# Editing a minibinder against a universal stress protein

The target is a universal stress protein from Myxococcaceae.

Target sequence: MHSQEPGRRASRALQAEGMTMKRILVCVDGSEASGRALELAVKLARLEGAQVAVTHVAPPAVHPLEGDVGAVVEPAPELPESVLAQRAAERAKALGAPDAVWSVLSGEAPAEALARAAEAQDCDLVAVGSRGQGALARALLGSTSSQLVKLCRRPVLVVH

Starting binder: QETFLEKMIKKLAKASPEYGPELAERVLEFYGDVIELKWNSPEDEPIVRRIAKSFLKEVLEEEQ

Modelled complex:
Amino acid sequence: MHSQEPGRRASRALQAEGMTMKRILVCVDGSEASGRALELAVKLARLEGAQVAVTHVAPPAVHPLEGDVGAVVEPAPELPESVLAQRAAERAKALGAPDAVWSVLSGEAPAEALARAAEAQDCDLVAVGSRGQGALARALLGSTSSQLVKLCRRPVLVVH
Amino acid sequence: QETFLEKMIKKLAKASPEYGPELAERVLEFYGDVIELKWNSPEDEPIVRRIAKSFLKEVLEEEQ
Repeated sequence: MHSQEPGRRASRALQAEGMTMKRILVCVDGSEASGRALELAVKLARLEGAQVAVTHVAPPAVHPLEGDVGAVVEPAPELPESVLAQRAAERAKALGAPDAVWSVLSGEAPAEALARAAEAQDCDLVAVGSRGQGALARALLGSTSSQLVKLCRRPVLVVH
Repeated sequence: QETFLEKMIKKLAKASPEYGPELAERVLEFYGDVIELKWNSPEDEPIVRRIAKSFLKEVLEEEQ
């Protein structure tokens, strides 16, 4: 069956936006808030039948410029940023998202990298912690979460 | 001030006999201090509504 579903593809996209959730992008950085964001994203994924895609944004100094901001990189599995994302994906699987996947994004601006990745991966939702690894204990929102809310064209779930 | 998500949860709870106003208050109490849901486009309203419904389902399942 050749090109038989161009209209069906458009209808399927509209149904996904209105009827189903297929993919949730979760940013992790080792903080407790990002861990809670992962837990909640897995709960949503189980209820909705969505896939959890776990990601971590690495500093440019760890990944020489080989692509655009927010490009997915495949660093060696033993690197700290890879281990962080892999461990979170394993936790997501243990919590009930058996098809969870992981990635590492490259970018000097984590919020921009996440927003671009959410679009490129066609994610229906982006989940982040309200504060990062180094955030003050009483801070309401970190710089990544506040900027992501402004930049991302997909809904953003901020978890405290 | 009440967020859009909180308003949606209350509206859904009032529209469904099994959710009731008391359950809506418990859902908002449980999630209102834990999450914020933000979006920039009216085109996102269907996904946001689905997320709110999933939170209501989660509360109902944990009550059993």

Nothing here is measured: all structures and effects on binding are computed predictions.

## Variant 1: N40F, I47N, I51Y

N40F, I47N and I51Y together come out behind the starting design in the prediction. Originally, the binder's loop residue Asn40 hydrogen-bonds to the backbone of target Val149 and Cys152. On binder helix 3, Ile47 rests on target Pro155, and Ile51 on target Met21 and Leu125. The variant has no reliable placement, so its contacts cannot show which edit does the damage.

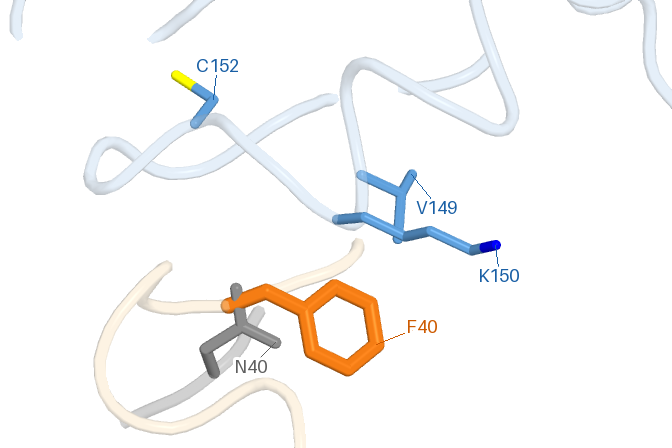
N40F near target Val149, Lys150 and Cys152, with the old side chain gray, the new one orange and target residues blue. Dashes in these pictures mark polar contacts in a single prediction; some don't hold up in repeat predictions, and the text doesn't count them.

## Variant 2: E36Q

E36Q leaves predicted affinity about unchanged, and the starting design remains the running best. This binder strand position pairs with target Val158 through the backbone, a bond that glutamine preserves. Its packing against target His160 disappears, as does that of binder Trp39 against target Pro155, at little apparent cost.

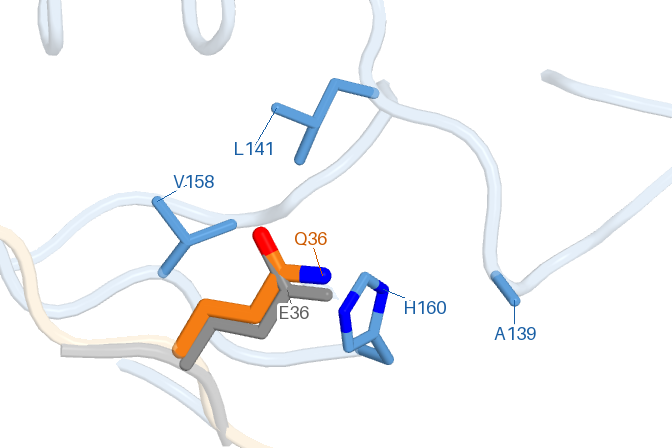
E36Q beside target Leu141, Val158 and His160.

## Variant 3: V34L, R49E, R50K

With V34L, R49E and R50K, predicted affinity is higher, and all three enter the running best. Leu34, on binder helix 2, keeps the backbone hydrogen bond to target His160, while position 49 has no lasting target contact either way. Binder Lys50 just lies against target Glu48, giving up arginine's salt bridge there and its contacts with target Met19 and Thr20. These contacts do not explain the gain.

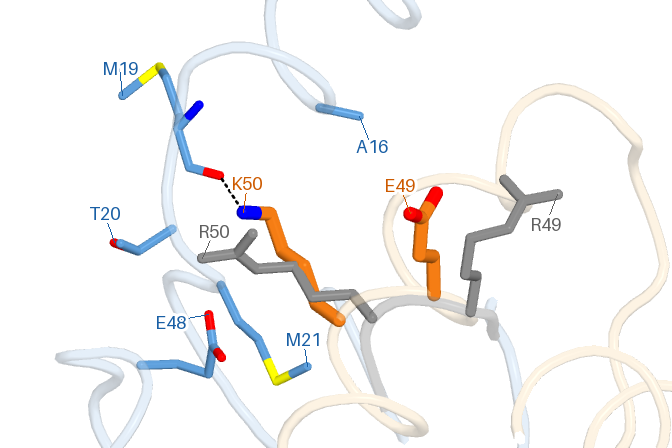
R50K and R49E with target Met19, Thr20 and Glu48.

## Variant 4: E43W, I47F, S54H, F55Y

The combination of E43W, I47F, S54H and F55Y falls far behind in the prediction, with no dependable bound arrangement. Beforehand, binder Ser54 hydrogen-bonds to target Glu48, and binder Phe55 sits on target Leu40 and Leu44. Every edit enlarges a helix 3 side chain, so crowding is plausible, as is a penalty for putting tyrosine's hydroxyl among leucines.

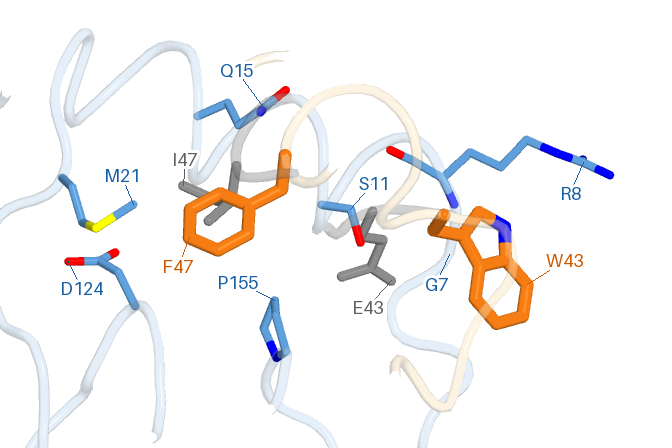
I47F and E43W with target Met21, Asp124 and Pro155.

## Variant 5: K38H, E43R, E58S

K38H, E43R and E58S come out ahead in the prediction and are carried forward. Like the lysine before it, binder His38 contacts target Val149 and pairs with the backbone of target Val156. Binder Arg43 makes no steady contact, and Ser58 stays against target Lys43 without the former salt bridge. Elsewhere, binder Glu36 gains a hydrogen bond to target His160 and binder Pro46 meets target Met19, so the benefit may be indirect.

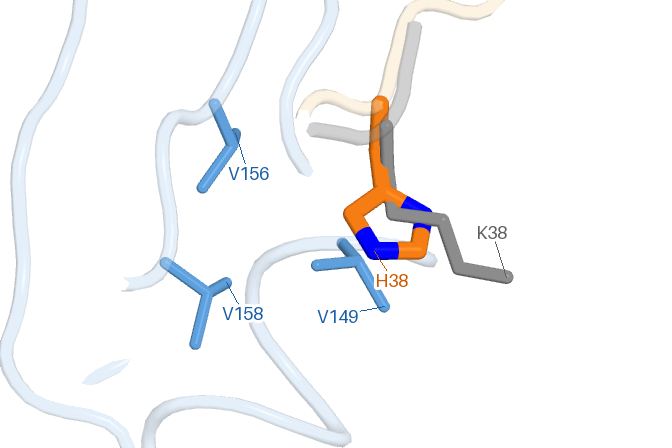
K38H beside target Val149, Val156 and Val158.

## Variant 6: I35V, K50Y, S54R, K57E

After I35V, K50Y, S54R and K57E, predicted affinity is much lower. Binder Val35 still reaches target Leu157, and Tyr50 adds contacts with target Leu14 and Met19 and a hydrogen bond to target Glu48. However, binder Arg54 loses serine's bond to that glutamate, and Glu57 leaves target Leu47. Binder Tyr31 and Ser58 also part from target Leu40 and Lys43. These scattered losses may outweigh the local gain.

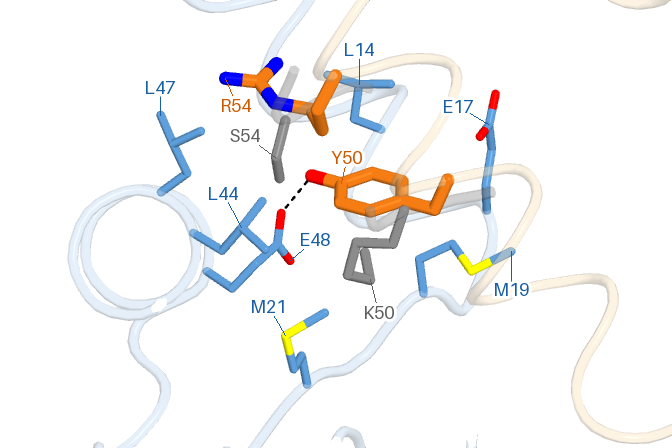
K50Y and S54R among target Leu14, Met19, Leu47 and Glu48.

## Variant 7: L34Q, L37Q, K57E

L34Q, L37Q and K57E put the design far behind in the prediction. In the running best, binder Leu34 bonds through its backbone to target His160, Leu37 covers target Leu157, and Lys57 lies along target Leu47. The variant cannot be placed with confidence. A polar glutamine at 37 probably suits the neighbouring target leucine poorly, though that edit is not isolated.

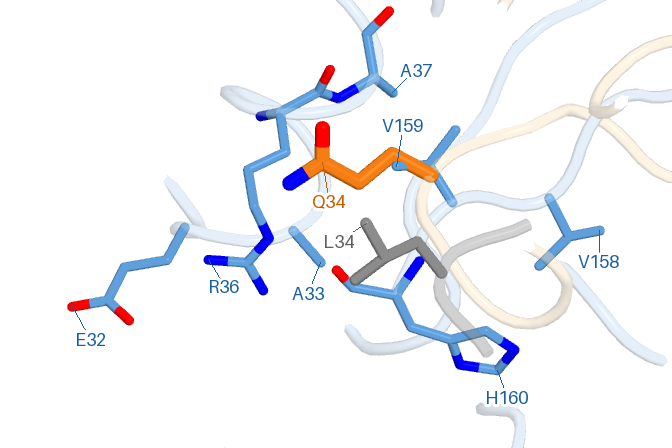
L34Q, overlaid on the earlier design's pose, near target Val158, Val159 and His160.

## Variant 8: H38M, K50M, K57I

Predicted affinity with H38M, K50M and K57I is lower. Binder Met38 preserves the strand contacts, and Met50 spreads onto target Met19, Thr20 and Met21, but Ile57 only grazes target Leu47. Binder Glu36 loses its hydrogen bond to target His160, and Phe55 comes off target Leu40. Broader contact at one position apparently fails to make up for losses at others.

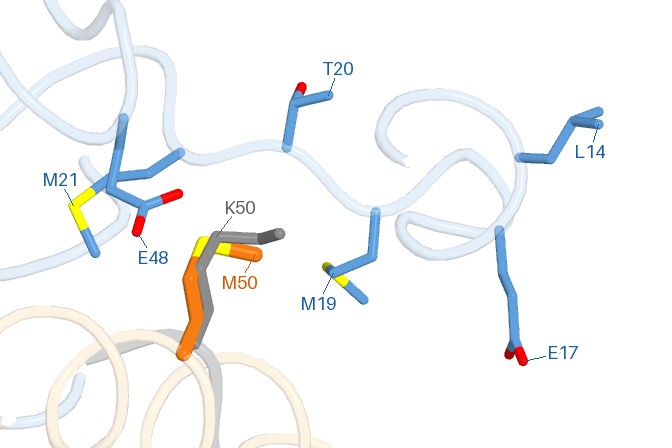
K50M against target Met19, Thr20, Met21 and Glu48.

## Variant 9: E36Q, L37K, K50H

The variant carrying E36Q, L37K and K50H trails far behind in the prediction and yields no trustworthy complex. E36Q alone is neutral in variant 2, although binder Glu36 now has an extra hydrogen bond to lose. L37K is a reasonable suspect, since it puts a charge where the binder meets hydrophobic target Leu157.

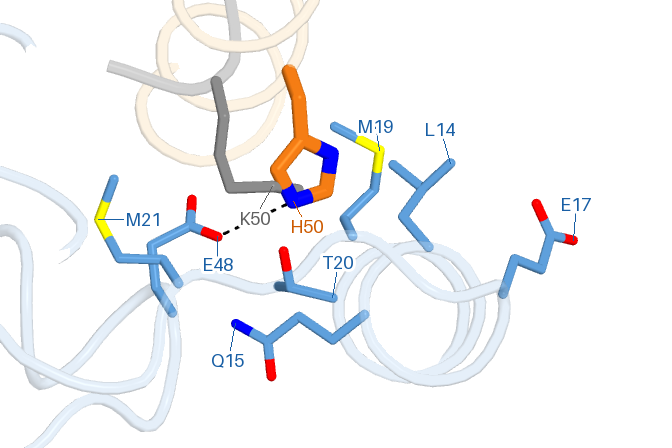
K50H near target Met19, Met21 and Glu48.

## Variant 10: N40K

N40K raises predicted affinity and joins the running best. The binder loop keeps its hydrogen bonds to the backbone of target Val149 and Cys152 and now also bonds to that of target Lys150. These residues lie where a target helix ends, a place where carbonyl oxygens are typically exposed. Lysine's reach and positive charge probably suit such a site.

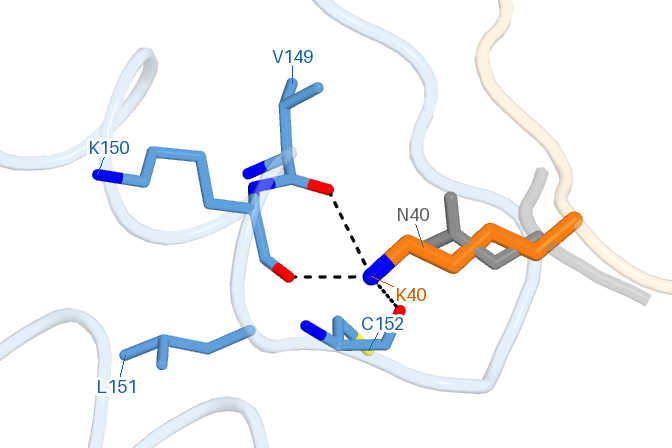
N40K beside target Val149, Lys150 and Cys152.

## Variant 11: D33E, I35V, H38G

D33E, I35V and H38G give much lower predicted affinity, and the binder's position becomes uncertain. Before the edits, binder Asp33 only brushes target His160, while Ile35 and His38 rest on target Leu157 and Val149. Glycine removes a side chain and makes the backbone more flexible, which could undermine the binder strand.

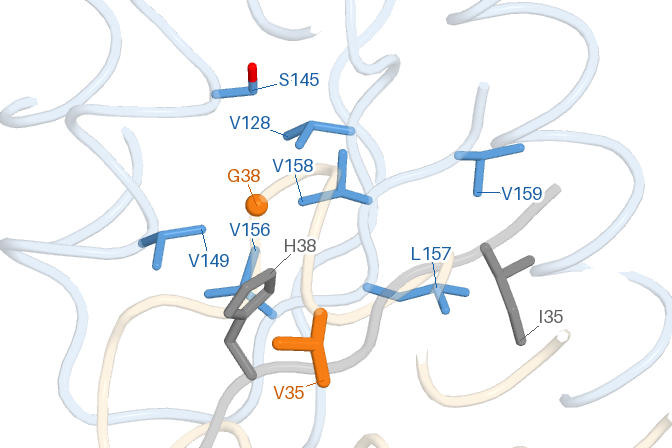
H38G and I35V, superimposed on the earlier design's pose, with target Val149, Val156 and Leu157.

## Variant 12: E36W, H38F, P46S, I47S

Together, E36W, H38F, P46S and I47S come out far behind in the prediction. No reliable complex emerges, so only the old contacts offer clues. Tryptophan replaces the binder glutamate that bonds to target His160, and a small polar serine replaces the isoleucine lying on target Met21. Either could be costly.

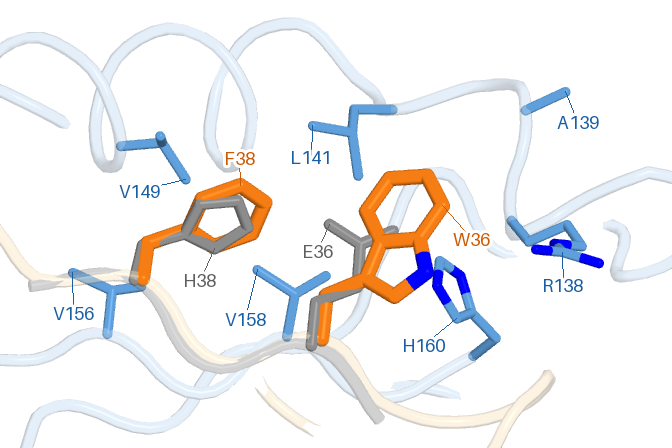
E36W and H38F near target Val149, Val158 and His160.

## Variant 13: L37I, H38K, K40N, K50R

Combining L37I with the reversions H38K, K40N and K50R lowers predicted affinity sharply. Binder positions 37 and 38 keep their contacts, and Arg50 forms the salt bridge to target Glu48 that Lys50 also makes in the running best. Binder Asn40 loses the backbone of target Lys150, and Glu36 disengages from target His160. Undoing the favorable N40K probably accounts for part of the drop.

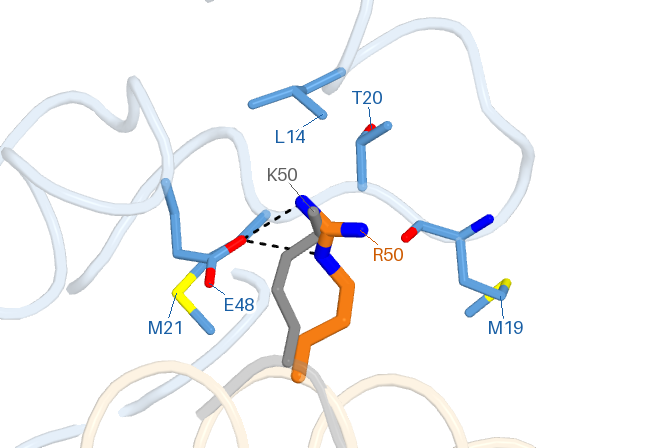
K50R with target Met19, Thr20 and Glu48.

## Variant 14: E36L, H38M, S54R, K57Y

E36L, H38M, S54R and K57Y land far behind in the prediction. Binder Arg54 gains a salt bridge to target Glu48, and Met38 holds the existing strand contacts. Meanwhile, binder Leu36 loses target His160, Tyr57 loses target Leu47, and Ile47 slips off target Met21. An attractive new salt bridge evidently does not ensure a better design.

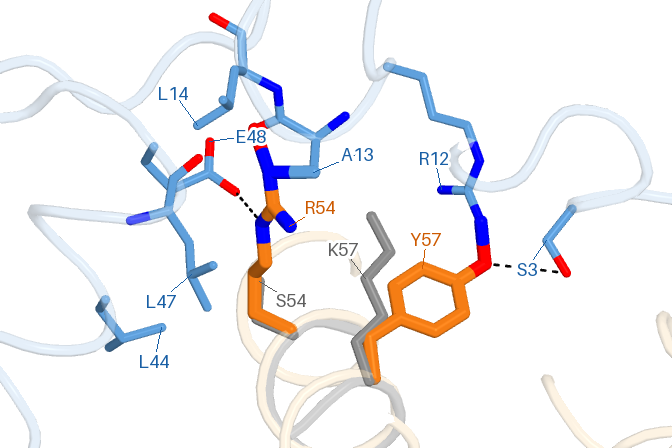
S54R and K57Y near target Leu44, Leu47 and Glu48, with the old binder overlaid on the new pose.

## Variant 15: E36S

E36S alone comes out behind in the prediction. Serine maintains the backbone pairing with target Val158 but neither hydrogen-bonds to target His160 nor lies against it. The binder side chain therefore seems to contribute beyond strand pairing. Since glutamine is tolerated in the starting design, length and polarity may matter more than charge.

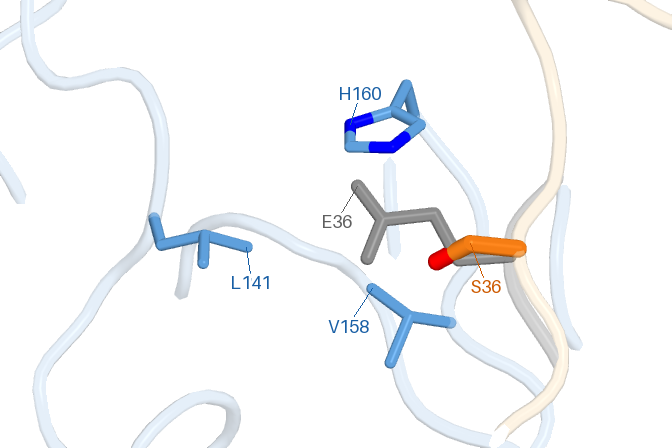
E36S beside target Leu141, Val158 and His160.

## Variant 16: I51F

With I51F, predicted affinity is much lower. Binder Ile51 nestles among target Met21, Leu44 and Leu125. Phenylalanine keeps Leu44 but exchanges the others for target Leu157, while binder Ile35 loses that same Leu157 and binder Phe55 loses target Leu44. The ring appears to displace its neighbours, suggesting that this hydrophobic site is selective about shape.

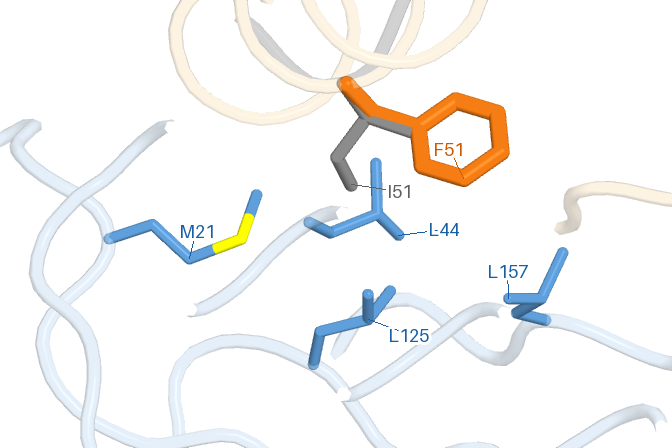
I51F among target Met21, Leu44, Leu125 and Leu157.

## Variant 17: D33E, K50F, K57E, S58T

D33E, K50F, K57E and S58T move ahead in the prediction and become part of the running best. Binder Phe50 trades lysine's polar bonds for packing against target Met21, Leu47 and Glu48, and binder Ile47 gains target Pro155. Binder Glu33 and Glu57 hardly reach the target, Thr58 stays on target Lys43, and Ser54 lets go of target Leu47 and Glu48. Covering nonpolar surface with the ring may drive the gain, but no edit is tested alone.

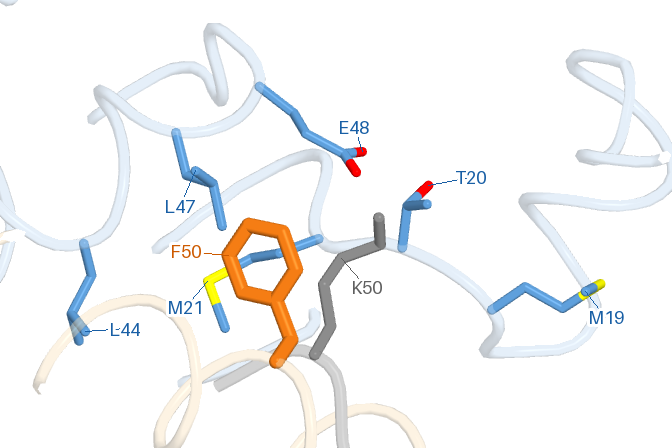
K50F against target Met21, Leu47 and Glu48.

## Variant 18: Y31M, E36S, F50K

Y31M, E36S and F50K make predicted affinity far lower. Binder Met31 leaves target Leu40, Ser36 leaves target His160, and Lys50 retains only target Glu48. Binder Ile47 also loses target Met21 and Pro155. E36S is unfavorable by itself, and the lost hydrophobic packing probably adds to its cost.

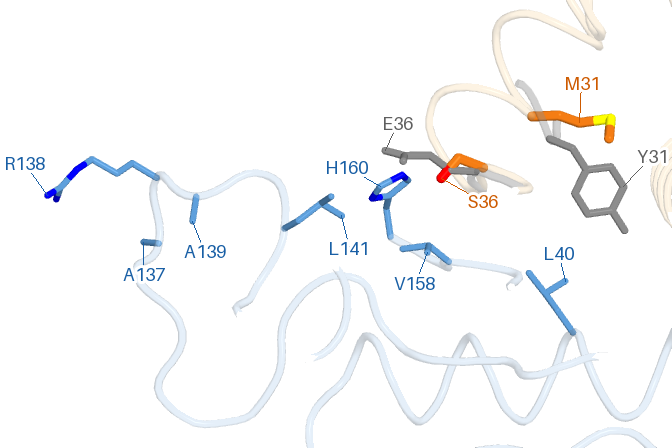
E36S and Y31M with target Leu40, Val158 and His160.

## Variant 19: E33R, L37A, K40H, F50Y

The set E33R, L37A, K40H and F50Y comes out far behind in the prediction, without a credible binding geometry. Alanine shortens the binder side chain that covers target Leu157, histidine replaces the lysine bonded to the target helix end, and tyrosine adds a hydroxyl near target Met21 and Leu47. Their effects cannot be separated.

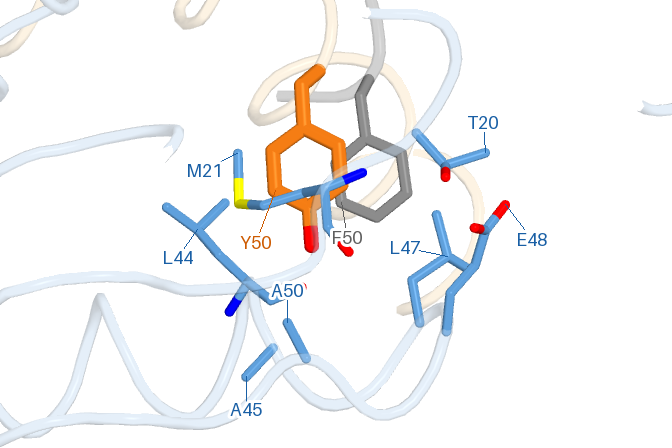
F50Y, placed on the earlier design's pose, near target Met21, Leu47 and Glu48.

## The resulting design

Variant 17 is the overall best, far ahead of the start in the prediction. Its net edits are D33E, V34L, K38H, N40K, E43R, R49E, R50F, K57E and E58T, and its interface is modelled with confidence.

Final binder: QETFLEKMIKKLAKASPEYGPELAERVLEFYGELIELHWKSPRDEPIVEFIAKSFLETVLEEEQ

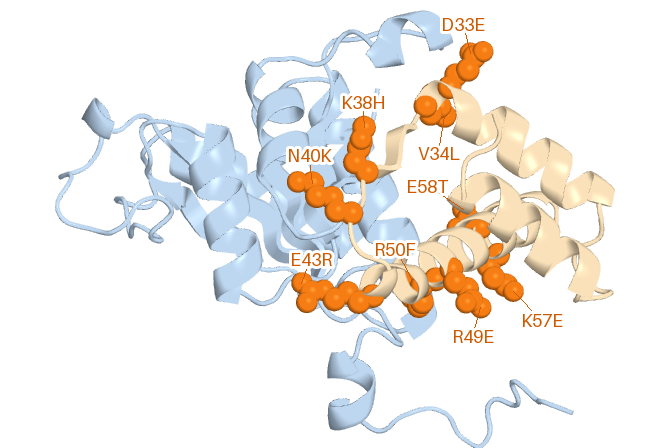
The whole final complex, with the target pale blue, the binder pale orange and side chains that differ from the start as orange spheres.

## What this target wants from a binder

The predictions favor a binder whose positions 34, 36 and 38 pair through the backbone with target His160, Val158 and Val156. Along that stretch, binder Ile35 and Leu37 cover target Leu157, and a long polar side chain such as Glu36 reaches target His160. In the following loop, lysine at 40 is preferred to asparagine for bonding to the target helix end.

On helix 3, the predictions favor a closely fitted hydrophobic face. Binder Ile47, Phe50, Ile51 and Phe55 cover a patch that includes target Met21, Leu40, Leu44, Leu47 and Leu125, with binder Tyr31 joining from helix 2. Salt bridges from binder positions 50 and 58 appear dispensable.

The clearest things to avoid, each shown by a single edit, are phenylalanine at 51 and serine at 36. Replacing Leu37, putting glycine at 38 or enlarging Ser54 also accompanies much lower predicted affinity, though these are only tested alongside other edits.